# Fitting a nanobody to a diguanylate cyclase

The surface covered by this nanobody, on a diguanylate cyclase from Thalassobium sp. R2A62, was largely helical, with a cluster of leucines lying beside polar and charged side chains. All structures and binding outcomes described here were computed, not measured.

Target sequence: MWGYEMLARTDELTGLSNRRDLEISAKRVLLDADRGAVPVSLVMLDIDRFKAVNDTHGHDIGDQVIRALADVLKSTCRENDIVARLGGDEFVCVLNNTDASEATALCNRIHEAVAGIRVNACQITVSIGLAIKPHNRQVALPDMLSLADQCLYIVKENGRNACHMLKVNAA

Starting nanobody: QVQLVESGGGLVQPGRSLRLSCAASGYIVGLGTSAWYRQAPGKQRELVASIYPPGDAKYADSVKGRFTISRDNGKNTVYLQMNSLKPEDTAVYYCNVLGGFYWGQGTQVTVSS

Computed backbone of the complex, before any changes:
Amino acid sequence: MWGYEMLARTDELTGLSNRRDLEISAKRVLLDADRGAVPVSLVMLDIDRFKAVNDTHGHDIGDQVIRALADVLKSTCRENDIVARLGGDEFVCVLNNTDASEATALCNRIHEAVAGIRVNACQITVSIGLAIKPHNRQVALPDMLSLADQCLYIVKENGRNACHMLKVNAA
Amino acid sequence: QVQLVESGGGLVQPGRSLRLSCAASGYIVGLGTSAWYRQAPGKQRELVASIYPPGDAKYADSVKGRFTISRDNGKNTVYLQMNSLKPEDTAVYYCNVLGGFYWGQGTQVTVSS
Repeated sequence: MWGYEMLARTDELTGLSNRRDLEISAKRVLLDADRGAVPVSLVMLDIDRFKAVNDTHGHDIGDQVIRALADVLKSTCRENDIVARLGGDEFVCVLNNTDASEATALCNRIHEAVAGIRVNACQITVSIGLAIKPHNRQVALPDMLSLADQCLYIVKENGRNACHMLKVNAA
Repeated sequence: QVQLVESGGGLVQPGRSLRLSCAASGYIVGLGTSAWYRQAPGKQRELVASIYPPGDAKYADSVKGRFTISRDNGKNTVYLQMNSLKPEDTAVYYCNVLGGFYWGQGTQVTVSS
């Protein structure tokens, strides 16, 4: 029972939450945050130029890079935060009771830790889109994802290796 | 609930064209990145094309000049026009939105003599 449920809700390469678990768990986090009137931050993160990593170093090195990034995210995020891999080089974190200032500080720590990753002398960077649900606003998961996706697009168009943040408007 | 429904796949001869459609519900396609991926038997899923909120698009090298991604916000639908099809284009094609978070169930494209 336990093993089958974990496989259905975890990413095999990294052991992080998969997309299905992220959707279920993030909806619960948002619902609980609405009841508690606390903020939530959603981090959407891509490995910059990951195709080039695979093309240059092979898929085995690419997989090691993915696992190294997963370790950085797990060690940087809190135990109650959701850390998920959607597939490929795409990651999402959902930060419980976390406002814009705290989320920005976390993104800076992620960039610093990623700069320390060394896999077969391969150095990587990440681009981050950050969406903030304020304490006084109900926000559905697709709307949080849309805002983070827009932020991530802005980062990629402005040179990568950065974080861009937007808050959902207060009602 | 966000749902994506692909259509337009089929069996075609090399050199012919197909247009795939991805109809979305529970999500407005212009608000985020939409993409088409494909997966051939025994291979990893690969990105084919992306369209971003401003309307600009990017393509895999293997399809540049032959495939065009577009969207119709009025119909809440994303399209993939596939011209000059080759046997190596044979795959299940998947519609995707929001950085890989929502996926359709896929539509089979087979290019065979």

Residues are numbered sequentially along each chain, not by an antibody scheme. At the start, the binder's CDR1 loop hydrogen-bonded to target Asp149 and Gln150, CDR2 lay against target Tyr153, and CDR3 covered the leucines. Each trial mutated the best design so far.

## 1. Isoleucine at 31

Taken alone, isoleucine in place of Leu31 was predicted to bind far less tightly than the starting design. Leu31 had hydrogen-bonded to target Gln150 through its backbone, but the variant had no reliable pose. Branching nearer the backbone may have disturbed the loop.

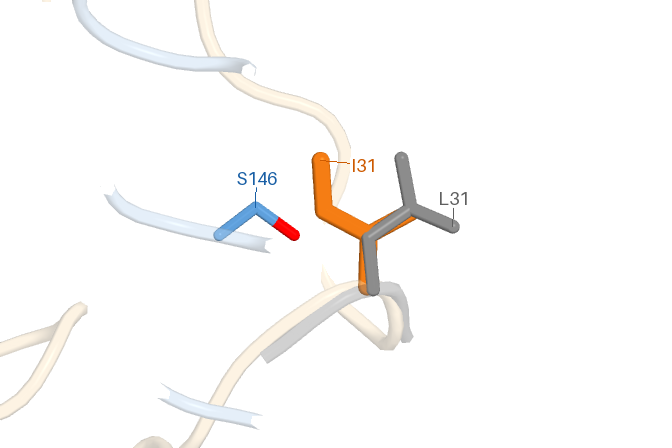
Isoleucine (orange, new) in place of Leu31 (gray, old), near target Ser146 (blue). Throughout, dashed lines are the polar contacts of just the one model drawn; only those that persist from model to model count as bonds in the text.

## 2. Phenylalanine at 98, tyrosine at 101

With phenylalanine in place of Leu98 and tyrosine in place of Phe101, predicted binding was far inferior. Leu98 had rested on target Leu145 and Ser146, and Phe101 among target Leu22, Leu86, Leu141 and Leu145. No convincing complex emerged; either the extra bulk or the hydroxyl could have suited this greasy patch poorly.

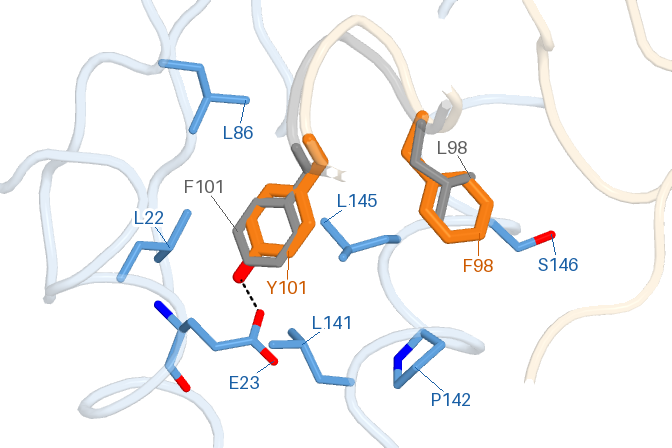
Phenylalanine at 98 and tyrosine at 101, with target Leu22, Leu86 and Leu145.

## 3. Methionine at 101

Methionine in place of Phe101 was predicted to favor complex formation. It kept the packing on target Leu22, Glu23, Leu86 and Leu145, gave up Leu141, and exchanged packing on Arg19 for a backbone hydrogen bond. Binder Leu98 also reached target Asp149, suggesting that the flexible side chain let the loop settle. Met101 was carried forward.

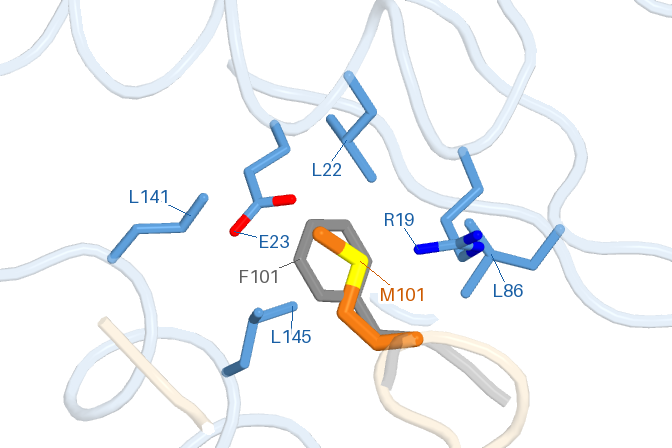
Methionine in place of Phe101, among target Arg19, Leu22, Leu86 and Leu145.

## 4. Leucine at 52, asparagine at 56

The computed effect of leucine in place of Tyr52 and asparagine in place of Asp56 was a large reduction in binding. Both original residues had held target Tyr153, by packing and a hydrogen bond respectively. The variant could not be placed confidently, despite losing an acid near target Glu157.

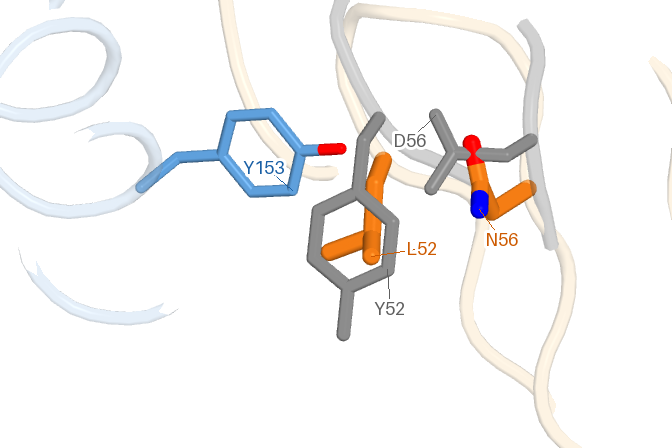
Leucine at 52 and asparagine at 56, beside target Tyr153.

## 5. Valine at 54, arginine at 102

Valine in place of Pro54, with arginine in place of Tyr102, was highly detrimental to modelled binding. Pro54 had touched target Tyr153, and Tyr102 target Leu145. A charge beside the leucines may have been costly, but there was no trustworthy pose to inspect.

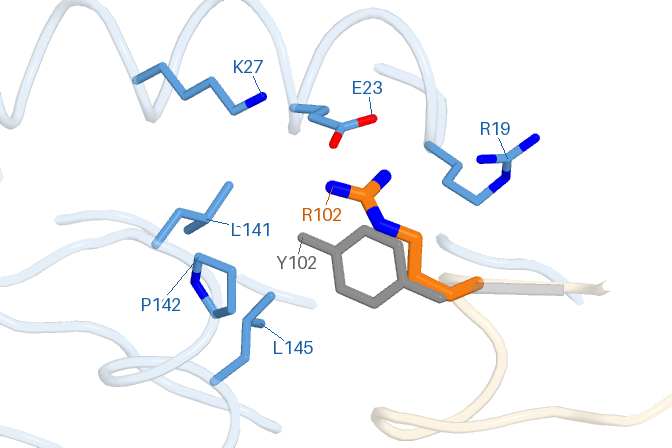
Arginine at 102, overlaid on the earlier pose near target Glu23, Pro142 and Leu145.

## 6. Serine at 33, phenylalanine at 101

With serine in place of Thr33 and phenylalanine in place of Met101, binding was expected to decrease. Serine preserved the hydrogen bonds to target Asp149, but binder Leu98 lost its packing there, and binder Tyr102 left target Leu145. Reversing trial 3 could have been enough to explain the decline.

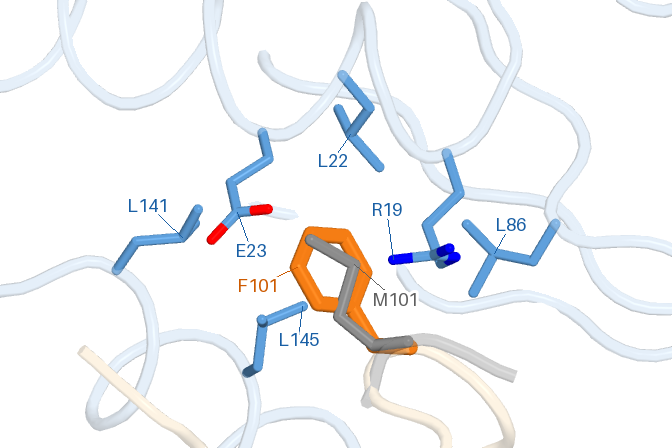
Phenylalanine in place of Met101, with target Arg19, Leu22, Leu141 and Leu145.

## 7. Tryptophan at 52, isoleucine at 54

The variant with tryptophan in place of Tyr52 and isoleucine in place of Pro54 was predicted to bind much less tightly. Both positions had packed against target Tyr153. Larger residues perhaps crowded that ring, although the new arrangement remained uncertain.

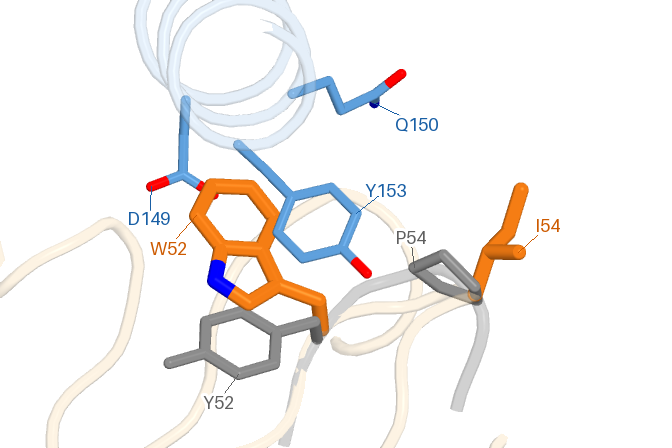
Tryptophan at 52 and isoleucine at 54, overlaid on the earlier pose near target Gln150 and Tyr153.

## 8. Arginine at 99, phenylalanine at 101

With arginine in place of Gly99 and phenylalanine in place of Met101, computed binding was about level with the best design so far. Gly99 had only grazed target Glu90 and Asp149; arginine packed against both and Leu152, forming a salt bridge with Asp149. Since phenylalanine alone had fared worse than methionine, arginine probably offset that cost. Neither mutation was kept.

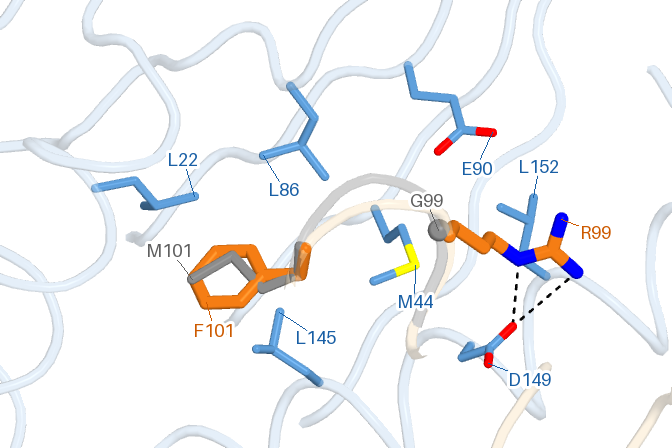
Arginine at 99 and phenylalanine at 101, with target Leu86, Glu90, Asp149 and Leu152.

## 9. Glycine at 33, alanine at 99

Glycine in place of Thr33, with alanine in place of Gly99, was predicted to disfavor complex formation strongly. No dependable pose resulted. Glycine could not supply threonine's side-chain hydrogen bond to target Asp149, a plausible cause, though alanine's share was unknown.

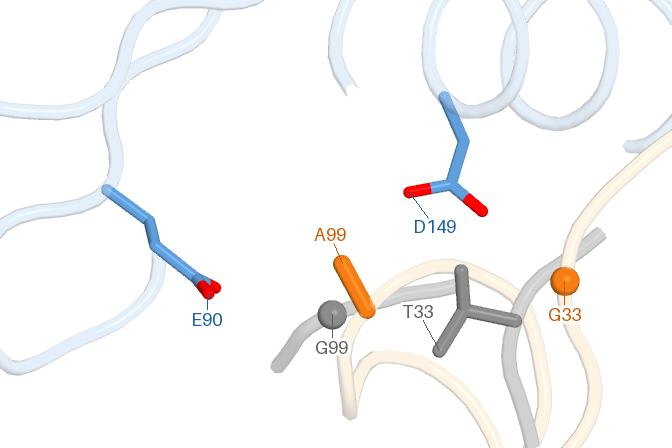
Glycine at 33 and alanine at 99, near target Glu90 and Asp149.

## 10. Methionine at 27, tyrosine at 56

The modelled effect of methionine in place of Tyr27 and tyrosine in place of Asp56 was a steep drop in binding. Tyr27 had merely brushed target Ser146, whereas Asp56 had hydrogen-bonded to target Tyr153. That made position 56 the likelier cause, but the variant's placement was too doubtful to tell.

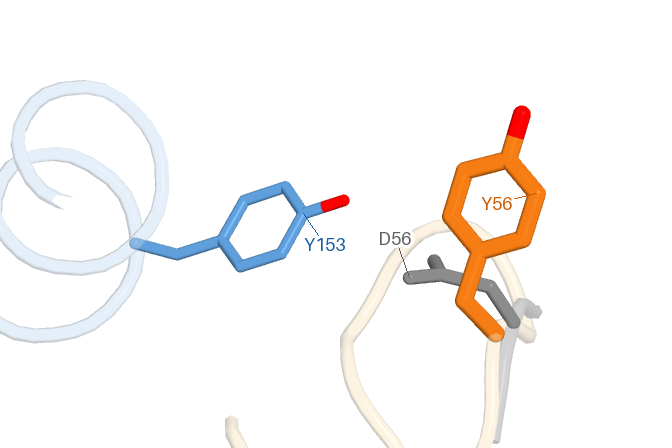
Tyrosine in place of Asp56, beside target Tyr153.

## 11. Arginine at 26, proline at 98

For predicted binding, arginine in place of Gly26 with proline in place of Leu98 was very harmful. Gly26 had made no lasting contact, while Leu98 had lain across target Leu145, Ser146 and Asp149. No clear binding mode appeared; proline may have removed that packing and bent CDR3.

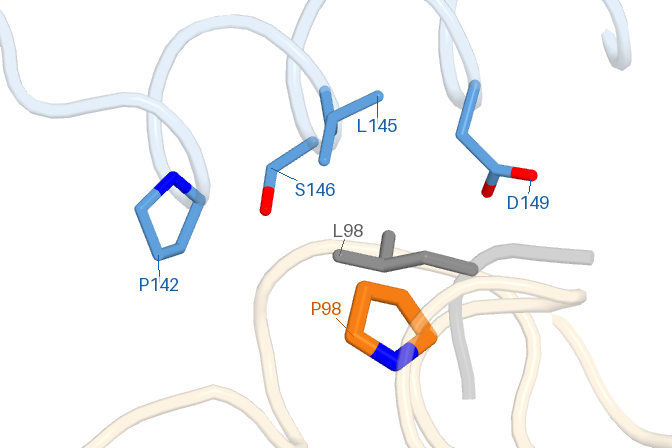
Proline at 98, overlaid on the earlier pose near target Leu145, Ser146 and Asp149.

## 12. Threonine at 31, histidine at 98

With threonine in place of Leu31 and histidine in place of Leu98, binding was expected to fall sharply. The leucines had met target Gln150 and Leu145 respectively, and their more polar replacements yielded no credible complex. Either mutation could have been responsible.

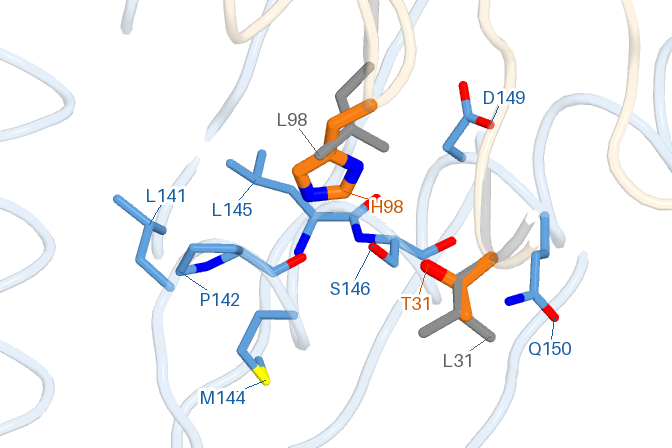
Threonine at 31 and histidine at 98, overlaid on the earlier pose near target Leu145 and Gln150.

## 13. Histidine at 33, tryptophan at 100

The variant with histidine in place of Thr33 and tryptophan in place of Gly100 was predicted to bind less tightly. Histidine kept the hydrogen bonds to target Asp149 and added packing. Tryptophan lay on target Leu86, Gly87 and Gly88, whereas glycine had scarcely reached the surface. These added contacts did not explain the decline.

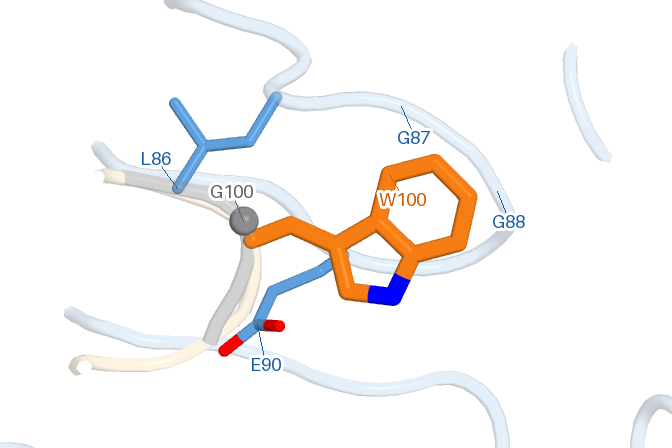
Tryptophan in place of Gly100, with target Leu86, Gly87 and Gly88.

## 14. Valine at 53, arginine at 99

With valine in place of Pro53 and arginine in place of Gly99, predicted binding was far superior to that of the best design so far. Valine packed against target Gln150, which proline had hardly touched. Arginine lay against target Met44 and Leu152 and formed salt bridges with Asp46, Glu90 and Asp149.

These acids presumably outweighed the nearby positive charge of target Lys156 and the lost contact between binder Tyr102 and target Leu145. The gain could not be divided between the mutations, and both were carried forward.

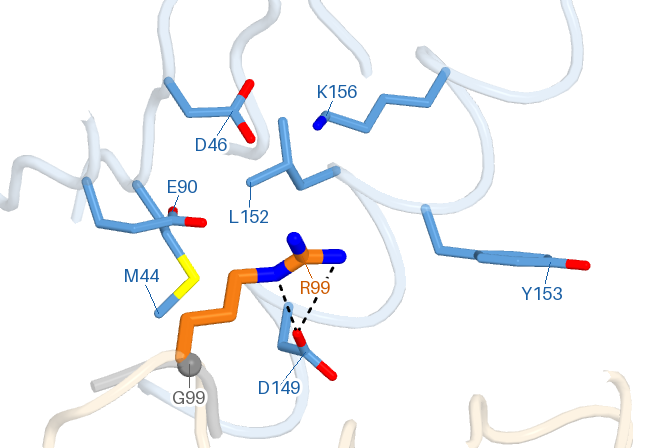
Arginine in place of Gly99, among target Met44, Asp46, Glu90 and Asp149.

## 15. Asparagine at 33

Asparagine in place of Thr33 strongly disfavored the modelled complex. The backbone hydrogen bond to target Asp149 survived, but the side-chain bond vanished. Binder Val53 and Pro54 also lost their packing on target Gln150 and Tyr153, suggesting that threonine helped seat the neighboring loop.

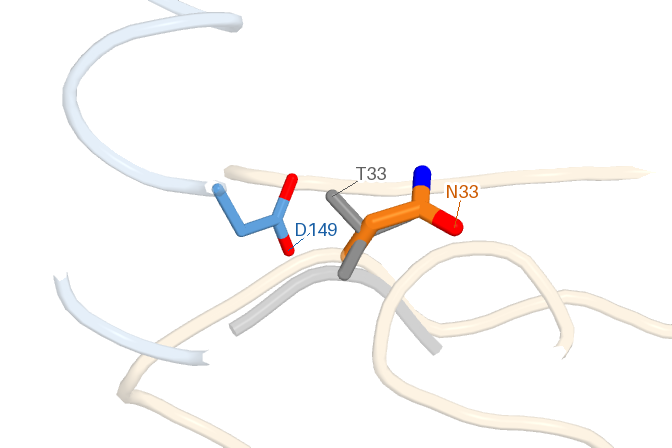
Asparagine in place of Thr33, beside target Asp149.

## 16. Threonine at 28, glycine at 54

The computed effect of threonine in place of Ile28 and glycine in place of Pro54 was an improvement in binding. Position 28 made no consistent contact before or after. Glycine largely withdrew from target Tyr153, but binder Val53 now packed there, and binder Leu31 gained a backbone hydrogen bond to target Ser146. The loops may have readjusted in response to either mutation. Both were kept.

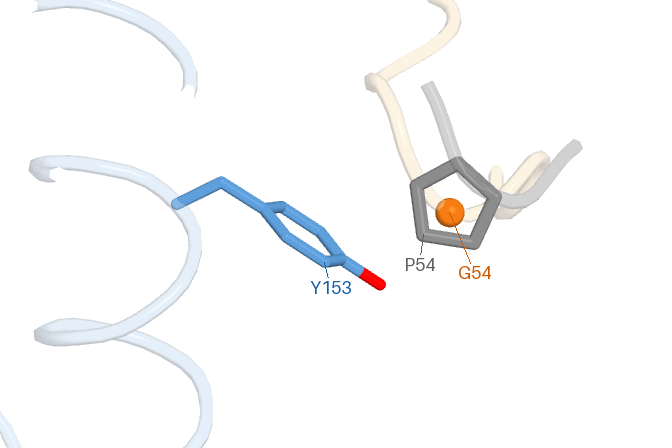
Glycine in place of Pro54, near target Tyr153.

## 17. Leucine at 99, phenylalanine at 101

Leucine in place of Arg99, with phenylalanine in place of Met101, was severely detrimental to predicted binding. Leucine still touched target Met44 and Glu90 but could form no salt bridges. Phenylalanine regained target Leu141, yet had been the poorer residue earlier, so both mutations probably contributed.

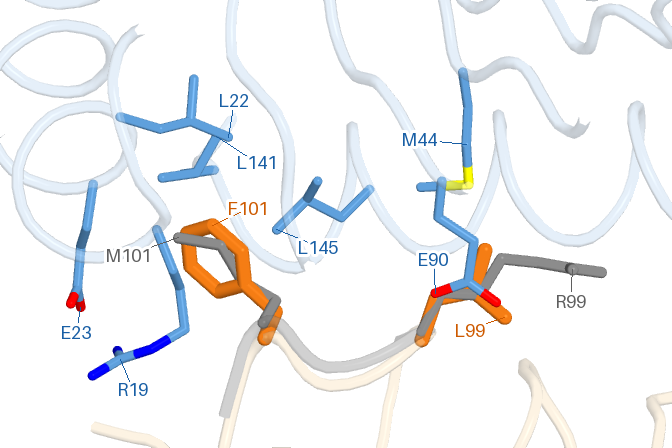
Leucine at 99 and phenylalanine at 101, with target Met44, Glu90 and Leu141.

## 18. Proline at 31

With proline in place of Leu31, binding was expected to decrease greatly. The backbone hydrogen bond to target Gln150 remained, but that to Ser146 disappeared, plausibly because proline lacks an amide hydrogen. Binder Asp56 also lost packing on target Tyr153, although binder Tyr102 reached target Glu23.

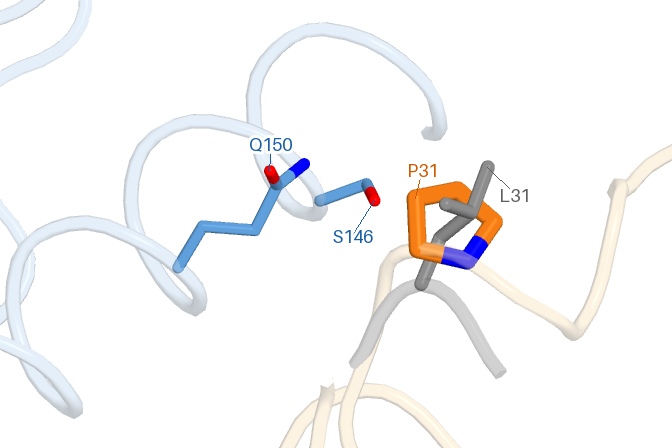
Proline in place of Leu31, with target Ser146 and Gln150.

## What this target wants from a binder

The best design overall came from trial 16 and carried Thr28, Val53, Gly54, Arg99 and Met101. It was predicted to bind far better than the start, with a confidently modelled interface.

Final sequence: QVQLVESGGGLVQPGRSLRLSCAASGYTVGLGTSAWYRQAPGKQRELVASIYVGGDAKYADSVKGRFTISRDNGKNTVYLQMNSLKPEDTAVYYCNVLRGMYWGQGTQVTVSS

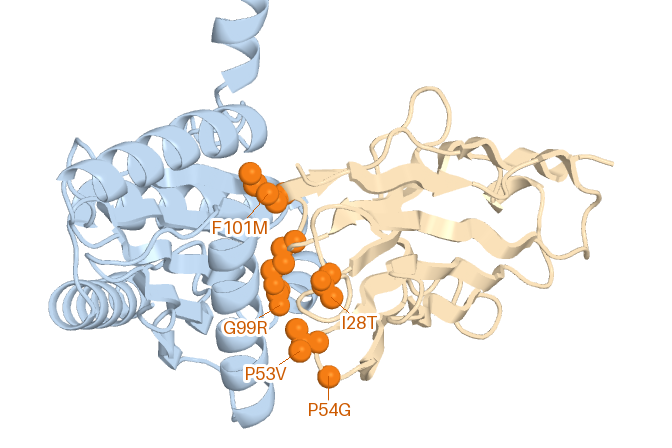
The final complex, with the target pale blue, the binder pale orange and the mutated side chains as orange spheres.

In CDR3, the predictions favored arginine at 99, facing target Asp46, Glu90 and Asp149, together with flexible, nonpolar methionine at 101 and leucine at 98 on the leucine patch. In CDR1, they favored leucine at 31 with its backbone free to hydrogen-bond, and a small hydroxyl-bearing residue at 33 for target Asp149. Around target Tyr153, the preferred binder combination was Tyr52, Val53, Gly54 and Asp56.

The predictions argued against isoleucine or proline at 31, asparagine at 33 and phenylalanine at 101. Paired mutations also cautioned, less decisively, against replacing Leu98, removing the charge at 99, or adding bulk at 52, 54, 56 or 100.